Scientist: The target is ribose 5-phosphate isomerase B from Bacteroidota: MTLNPQALLIAIGSDHAGYDLKAHLVGYINELDIKCIDKGCFSSERADYSDYGHAVSLGILNKEADLGILICGSGNGIAMTANKHKGIRAAVCWNNEVAALAKQHNNANILVLPARFISLEEAQKCVDRFLNETFEGGRHEQRVQKIDIK

The starting minibinder is: RVYMSPELTRRKLRGFRRLVDEVKRGLSPELAALAEEWFRNTEEKARSGKSTEKGFDFKVRRFENQVRN

A model of the two together, with the target as the first chain:
Amino acid sequence: MTLNPQALLIAIGSDHAGYDLKAHLVGYINELDIKCIDKGCFSSERADYSDYGHAVSLGILNKEADLGILICGSGNGIAMTANKHKGIRAAVCWNNEVAALAKQHNNANILVLPARFISLEEAQKCVDRFLNETFEGGRHEQRVQKIDIK
Amino acid sequence: RVYMSPELTRRKLRGFRRLVDEVKRGLSPELAALAEEWFRNTEEKARSGKSTEKGFDFKVRRFENQVRN
Repeated sequence: MTLNPQALLIAIGSDHAGYDLKAHLVGYINELDIKCIDKGCFSSERADYSDYGHAVSLGILNKEADLGILICGSGNGIAMTANKHKGIRAAVCWNNEVAALAKQHNNANILVLPARFISLEEAQKCVDRFLNETFEGGRHEQRVQKIDIK
Repeated sequence: RVYMSPELTRRKLRGFRRLVDEVKRGLSPELAALAEEWFRNTEEKARSGKSTEKGFDFKVRRFENQVRN
């Protein structure tokens, strides 16, 4: 059992395909009284997912945020971008059960959402699970430690 | 954004106080101190008048989930 009484700070980013979902989720997170730093993109005009995958990942590594949320069409490109950073564990989650397990078993520090394949309601549930669940540790700790390459 | 009234705030804090006190009975002194800090941080925000009901309830749910793990 661990108890961490500190408030969460979230960095969020998307490409253009994730822009609308990101805007809705920023509002939702604000309703939860959680501080959210929006790293972009800032319009529905074409934007490259890698720029925002890097921005959120660096925000976490630099201790500007505790956790991240990244969104693109399928989730894959922005997740691949984030996962190039040592210490980042970005998980593409298509439903709230996967989001819960990503935290509980894999200690994910970035939730990735596939905007074209998830409803707003399910995306909100994913955010709830990701922000609310805790890493279980134990046998999962050793497996997670093997993720980063030498 | 709709902040909780003073009356709702008092009711929510009474409920969370009861939960924290019950949970503390099963915790080590170190964990009990962290549970108390969680309560105080939540109380401070709520009494400032700038907590929403959803935000308050989310903080309580996070507490419950961490206690269960």

Colleague: All structures and binding outcomes here are computed predictions, not measurements.

Scientist: How does a binder mutant with Ala35 to Ile, Trp38 to Tyr, Lys50 to Asn and Asn65 to His fare against the start?

Colleague: It is predicted to fare worse. Ile35 gains packing against target Met1 and Leu3, and Tyr38 keeps tryptophan's partners, but binder Gln66 loses its hydrogen bond to the target's Asn4 backbone. The start remains the incumbent.

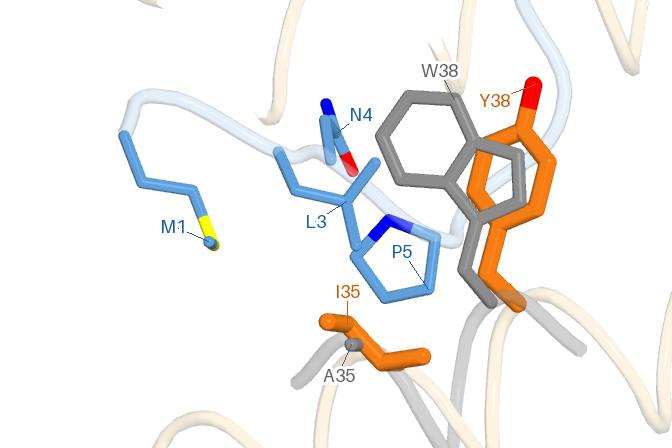
Trp38 to Tyr and Ala35 to Ile, with old side chains gray, new ones orange, and target Met1, Leu3, Asn4 and Pro5 blue. These views use one predicted model apiece and draw its polar contacts as dashes; some don't hold up in repeat predictions, and the text doesn't count them.

Scientist: How do Arg1 to Glu, Glu37 to Asp, Lys54 to Arg and Phe58 to Tyr affect the favourability of binding?

Colleague: Predicted favourability goes down. Glu1 puts a negative charge near target Glu31, and Tyr58, in helix 3, loses phenylalanine's packing with target Leu32. Either could contribute.

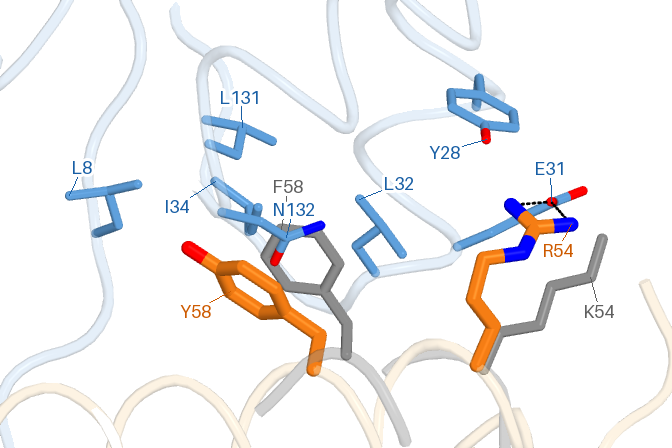
Phe58 to Tyr and Lys54 to Arg, near target Tyr28, Glu31, Leu32 and Ile34.

Scientist: Would Leu34 to Val, Glu37 to Met, Thr52 to Trp and Asn69 to Phe destabilise the complex?

Colleague: Yes, the prediction is far worse, with no reliable placement. The binder's loop residues Thr52 and Asn69 normally hydrogen-bond to target Glu31 and Thr134 respectively, and bulky aromatics may suit those spots poorly.

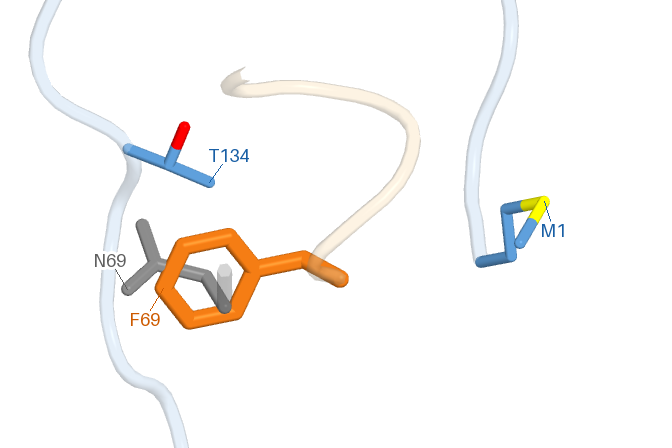
Asn69 to Phe, with target Met1 and Thr134.

Scientist: What is your verdict on Gly55 to Lys with Gln66 to His?

Colleague: A large predicted hindrance, leaving the binding geometry uncertain. Gly55 lies close to target residues 31 to 33, where lysine may not fit, and histidine may not reproduce glutamine's bond to the target backbone.

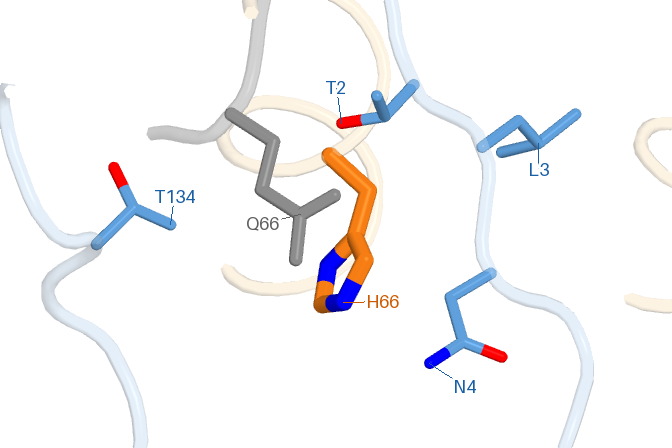
Gln66 to His, beside target Leu3 and Asn4.

Scientist: Does binding survive Leu27 to Pro, Lys54 to Arg, Gln66 to Val and Val67 to Ala intact?

Colleague: No, modelled binding weakens greatly and the binder shifts. Position 27 leaves target Met1, position 54 loses its salt bridge to target Glu31, and valine's side chain cannot hydrogen-bond to target Asn4.

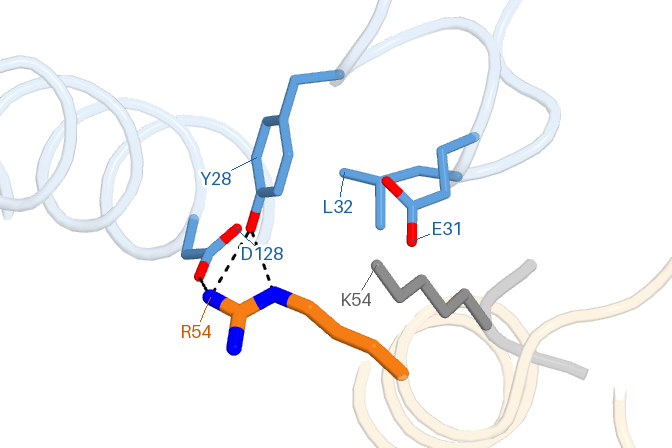
Lys54 to Arg, with target Tyr28 and Glu31.

Scientist: How does Gln66 to Thr with Asn69 to Thr compare with the incumbent?

Colleague: It fares worse in the prediction. Thr66 still meets target Leu3 but loses the Asn4 bond, perhaps for lack of reach. Thr69 gives up hydrogen bonds to target Met1 and Thr134.

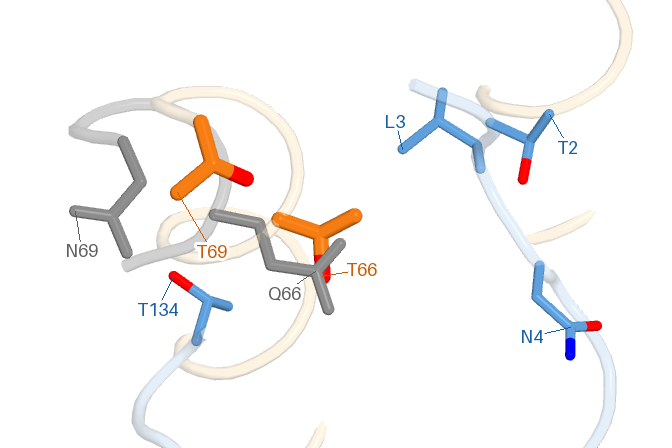
Gln66 to Thr and Asn69 to Thr, near target Leu3, Asn4 and Thr134.

Scientist: What do Leu31 to Lys and Arg62 to Glu do to favourability?

Colleague: Computed favourability drops sharply, and no dependable arrangement emerges. Arg62 normally rests against target Leu8 and Asn132, so a shorter, oppositely charged residue may fit badly, as may lysine near the target's hydrophobic Met1 and Leu3.

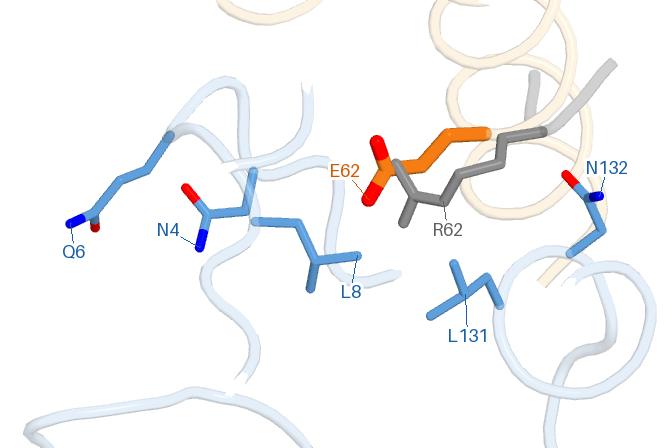
Arg62 to Glu, with target Leu8 and Asn132.

Scientist: Would you expect Arg1 to Tyr with Phe56 to Arg to destabilise the complex?

Colleague: Yes, severe destabilisation is expected, with no trustworthy pose. Both original residues only graze the target, so their contacts don't explain it. Phe56 might support the binder's own fold.

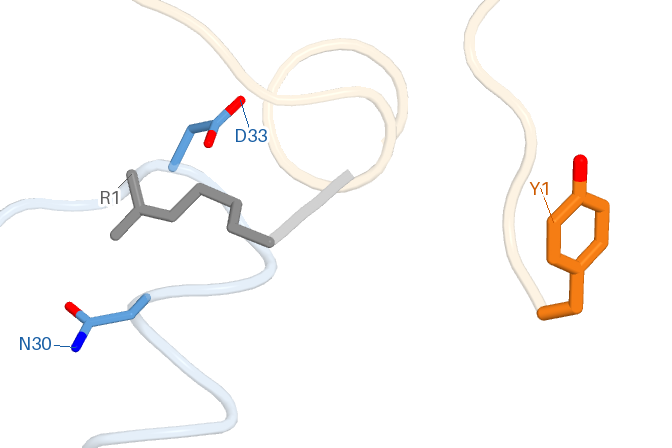
Arg1 to Tyr, laid onto the earlier design's pose, with target Asn30 and Asp33.

Scientist: Are Lys50 to Tyr and Arg61 to Asn a help or a hindrance?

Colleague: Neither, really, by prediction. Before and after, these positions only brush target Asp33 and Asn132 respectively, which may explain their tolerance.

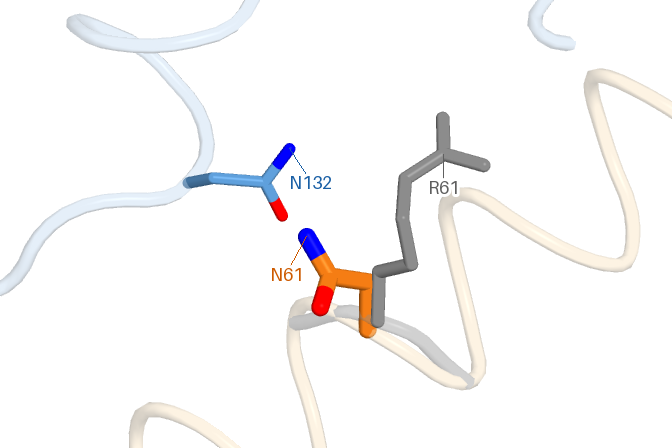
Arg61 to Asn, beside target Asn132.

Scientist: Does binding withstand Leu31 to Gln, Leu34 to Val, Val67 to Leu and Asn69 to Gln?

Colleague: No, it is predicted to weaken. Gln31 and Leu67 gain contacts with target Leu3, but position 69 loses its hydrogen bond to target Thr134, and binder Asn41 its bond to the target's Pro5 backbone.

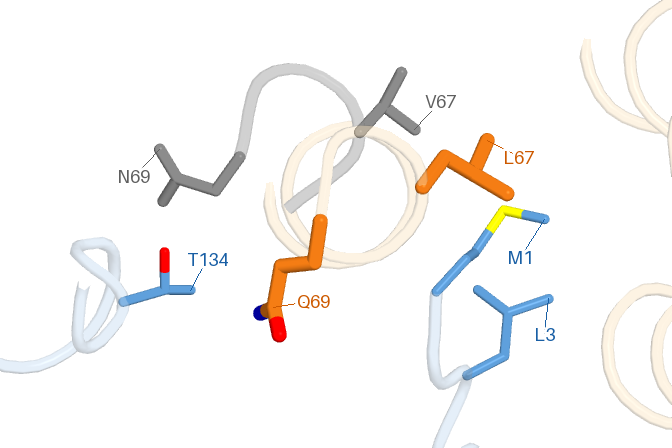
Asn69 to Gln and Val67 to Leu, with target Met1, Leu3 and Thr134.

Scientist: How does the mutant with Thr52 to Asn and Gln66 to Tyr fare?

Colleague: Worse, as modelled. Their hydrogen bonds to target Asp33 and Asn4 disappear, and packing on target Met1 and Leu3 thins. New bonds to target Gln6 apparently don't compensate.

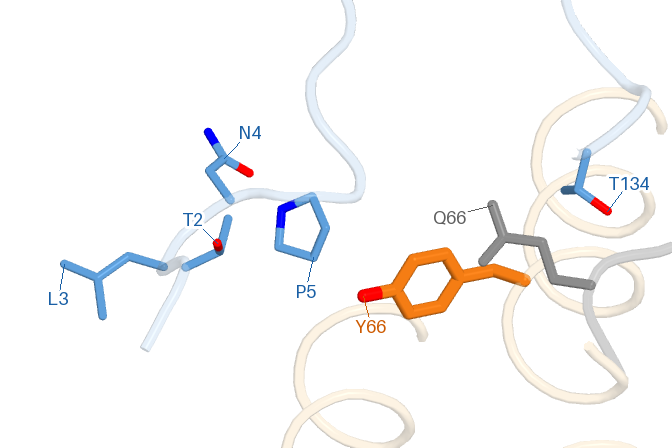
Gln66 to Tyr, near target Leu3, Asn4 and Pro5.

Scientist: How is favourability affected by Glu37 to Ile and Asn65 to Ser?

Colleague: It is predicted to be about unchanged. Ile37 lies against target Pro5 just as glutamate does. Ser65 gains a hydrogen bond to the target's Asn132 backbone, while binder Asn69 loses one to target Met1.

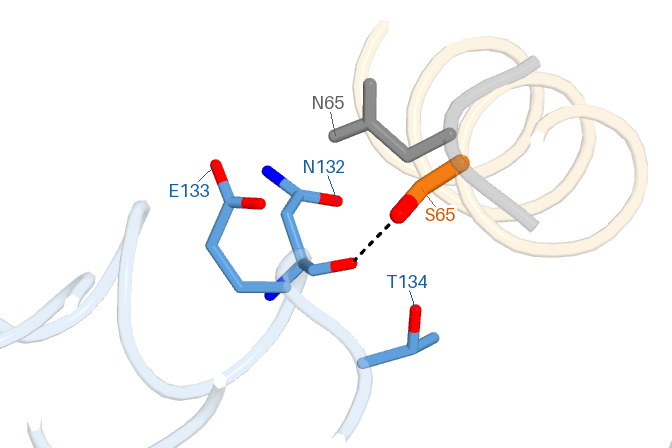
Asn65 to Ser, with target Asn132 and Glu133.

Scientist: Would Leu31 to Gln with Leu34 to Gly destabilise the complex?

Colleague: Yes, that is the prediction. Leu34, in helix 2, covers target Leu3 and Pro5. Glycine removes that hydrophobic packing and may also loosen the helix.

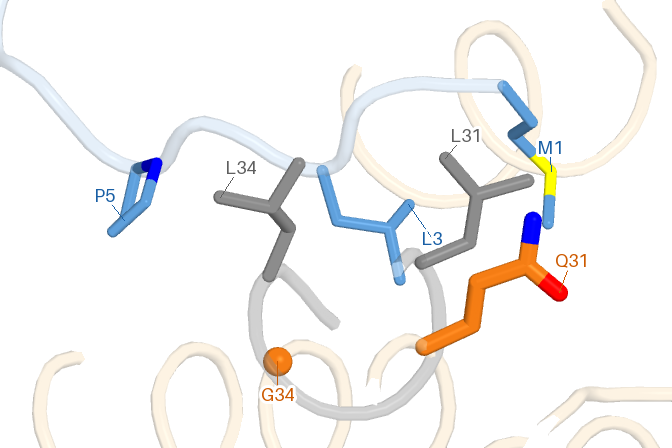
Leu31 to Gln and Leu34 to Gly, near target Met1, Leu3 and Pro5.

Scientist: Your verdict on Arg62 to Gln with Asn69 to Trp?

Colleague: A predicted hindrance. Gln62 bonds to the target's Leu131 backbone but loses arginine's packing on Leu8 and Asn132. Trp69 forfeits asparagine's hydrogen bonds and finds no lasting contact.

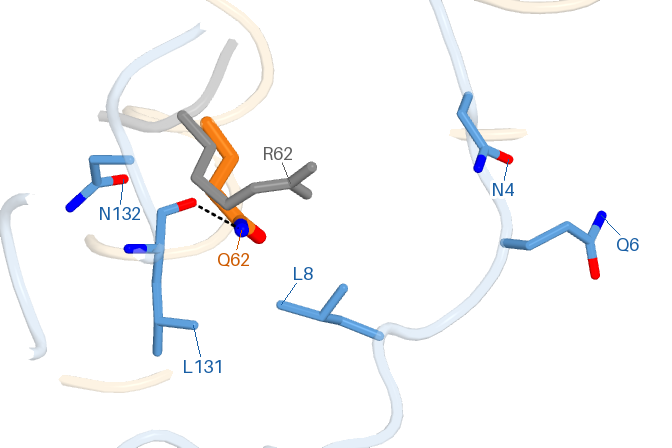
Arg62 to Gln, with target Leu8, Leu131 and Asn132.

Scientist: Does binding survive Arg1 to Lys, Trp38 to Met, Lys59 to Arg and Asn65 to Ser?

Colleague: Yes, and predicted binding improves, making this the incumbent. Where Arg1 hardly reaches the target, Lys1 hydrogen-bonds to its Asn30 and forms a salt bridge with its Asp33. Arg59 bonds to the target backbone at Leu32 and Asp33, Ser65 does so at Asn132, and Met38 keeps tryptophan's partners. The added polar contacts plausibly help, though no change is isolated.

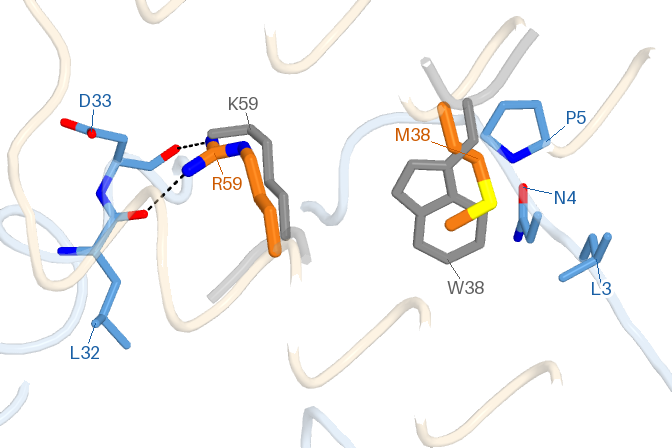
Trp38 to Met and Lys59 to Arg, with target Leu3, Pro5, Leu32 and Asp33.

Scientist: How do Leu31 to Gln and Ser65 to Asn fare against this new incumbent?

Colleague: About equally, by prediction. Gln31 loses leucine's packing on target Leu3, but Asn65 keeps the bond to target Asn132, suggesting serine isn't essential.

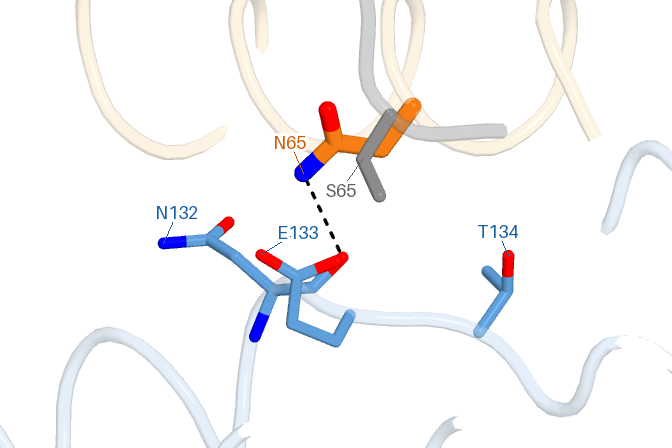
Ser65 to Asn, beside target Asn132 and Glu133.

Scientist: What happens to favourability with Leu31 to Tyr and Gly55 to Asn?

Colleague: Computed favourability falls steeply. Both new side chains gain contacts, yet binder Lys1 loses its hold on target Asn30. Asn55, now against target Leu32, may crowd a close approach that glycine allows.

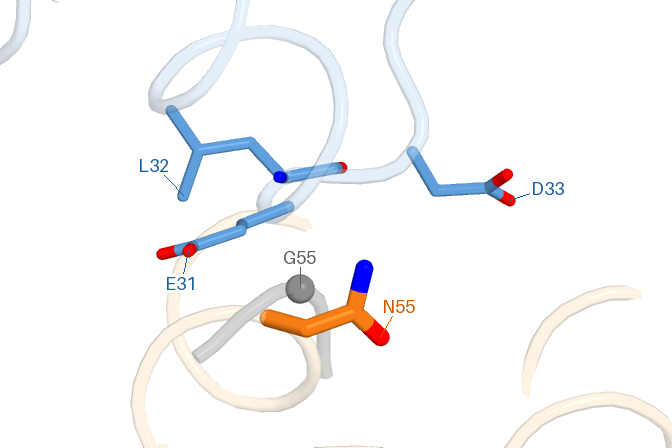
Gly55 to Asn, with target Glu31, Leu32 and Asp33.

Scientist: Would Met38 to Tyr with Lys45 to Phe destabilise the complex?

Colleague: No, it is predicted to be stabilised, and both changes are kept. Tyr38 retains packing on target Leu3 and Pro5, though not Asn4, and Phe45 lies against target Asp33 as lysine does. The rings may fit more snugly, but the contacts don't clearly explain the gain. Tyr38 also appears in the first, poorer mutant, so context probably matters.

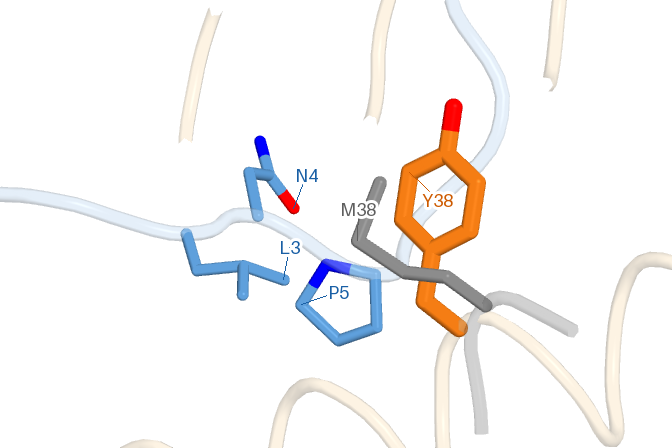
Met38 to Tyr, with target Leu3, Asn4 and Pro5.

Scientist: Which design is best overall?

Colleague: That one, predicted to bind far better than the start. It carries Arg1 to Lys, Trp38 to Tyr, Lys45 to Phe, Lys59 to Arg and Asn65 to Ser: KVYMSPELTRRKLRGFRRLVDEVKRGLSPELAALAEEYFRNTEEFARSGKSTEKGFDFRVRRFESQVRN

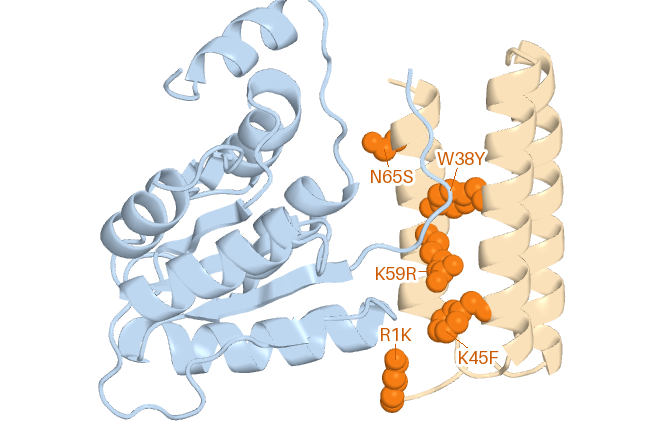
The final complex, with target pale blue, binder pale orange, and side chains that differ from the start as orange spheres.

Scientist: So what does this target want from a binder?

Colleague: The predictions favour hydrophobic cover for two patches. Binder Leu31, Leu34 and Tyr38 cover the target's Met1, Leu3 and Pro5, while binder Phe58 meets target Leu8, Ile34 and Leu131, with the long binder Arg62 also against Leu8.

Around these, they favour binder lysines at 1 and 54, facing target Asp33 and Glu31, and polar side chains that reach the target backbone: Asn41, Thr52, Gln66, Asn69, and serine or asparagine at 65. Peripheral binder positions 50 and 61 appear tolerant.

They disfavour enlarging binder Gly55, shrinking Leu34, placing an acid at position 1, or replacing Thr52, Arg62, Gln66 or Asn69. Each is an inference from changes made in combination, but mutants that gain new contacts while losing established hydrogen bonds often fare worse.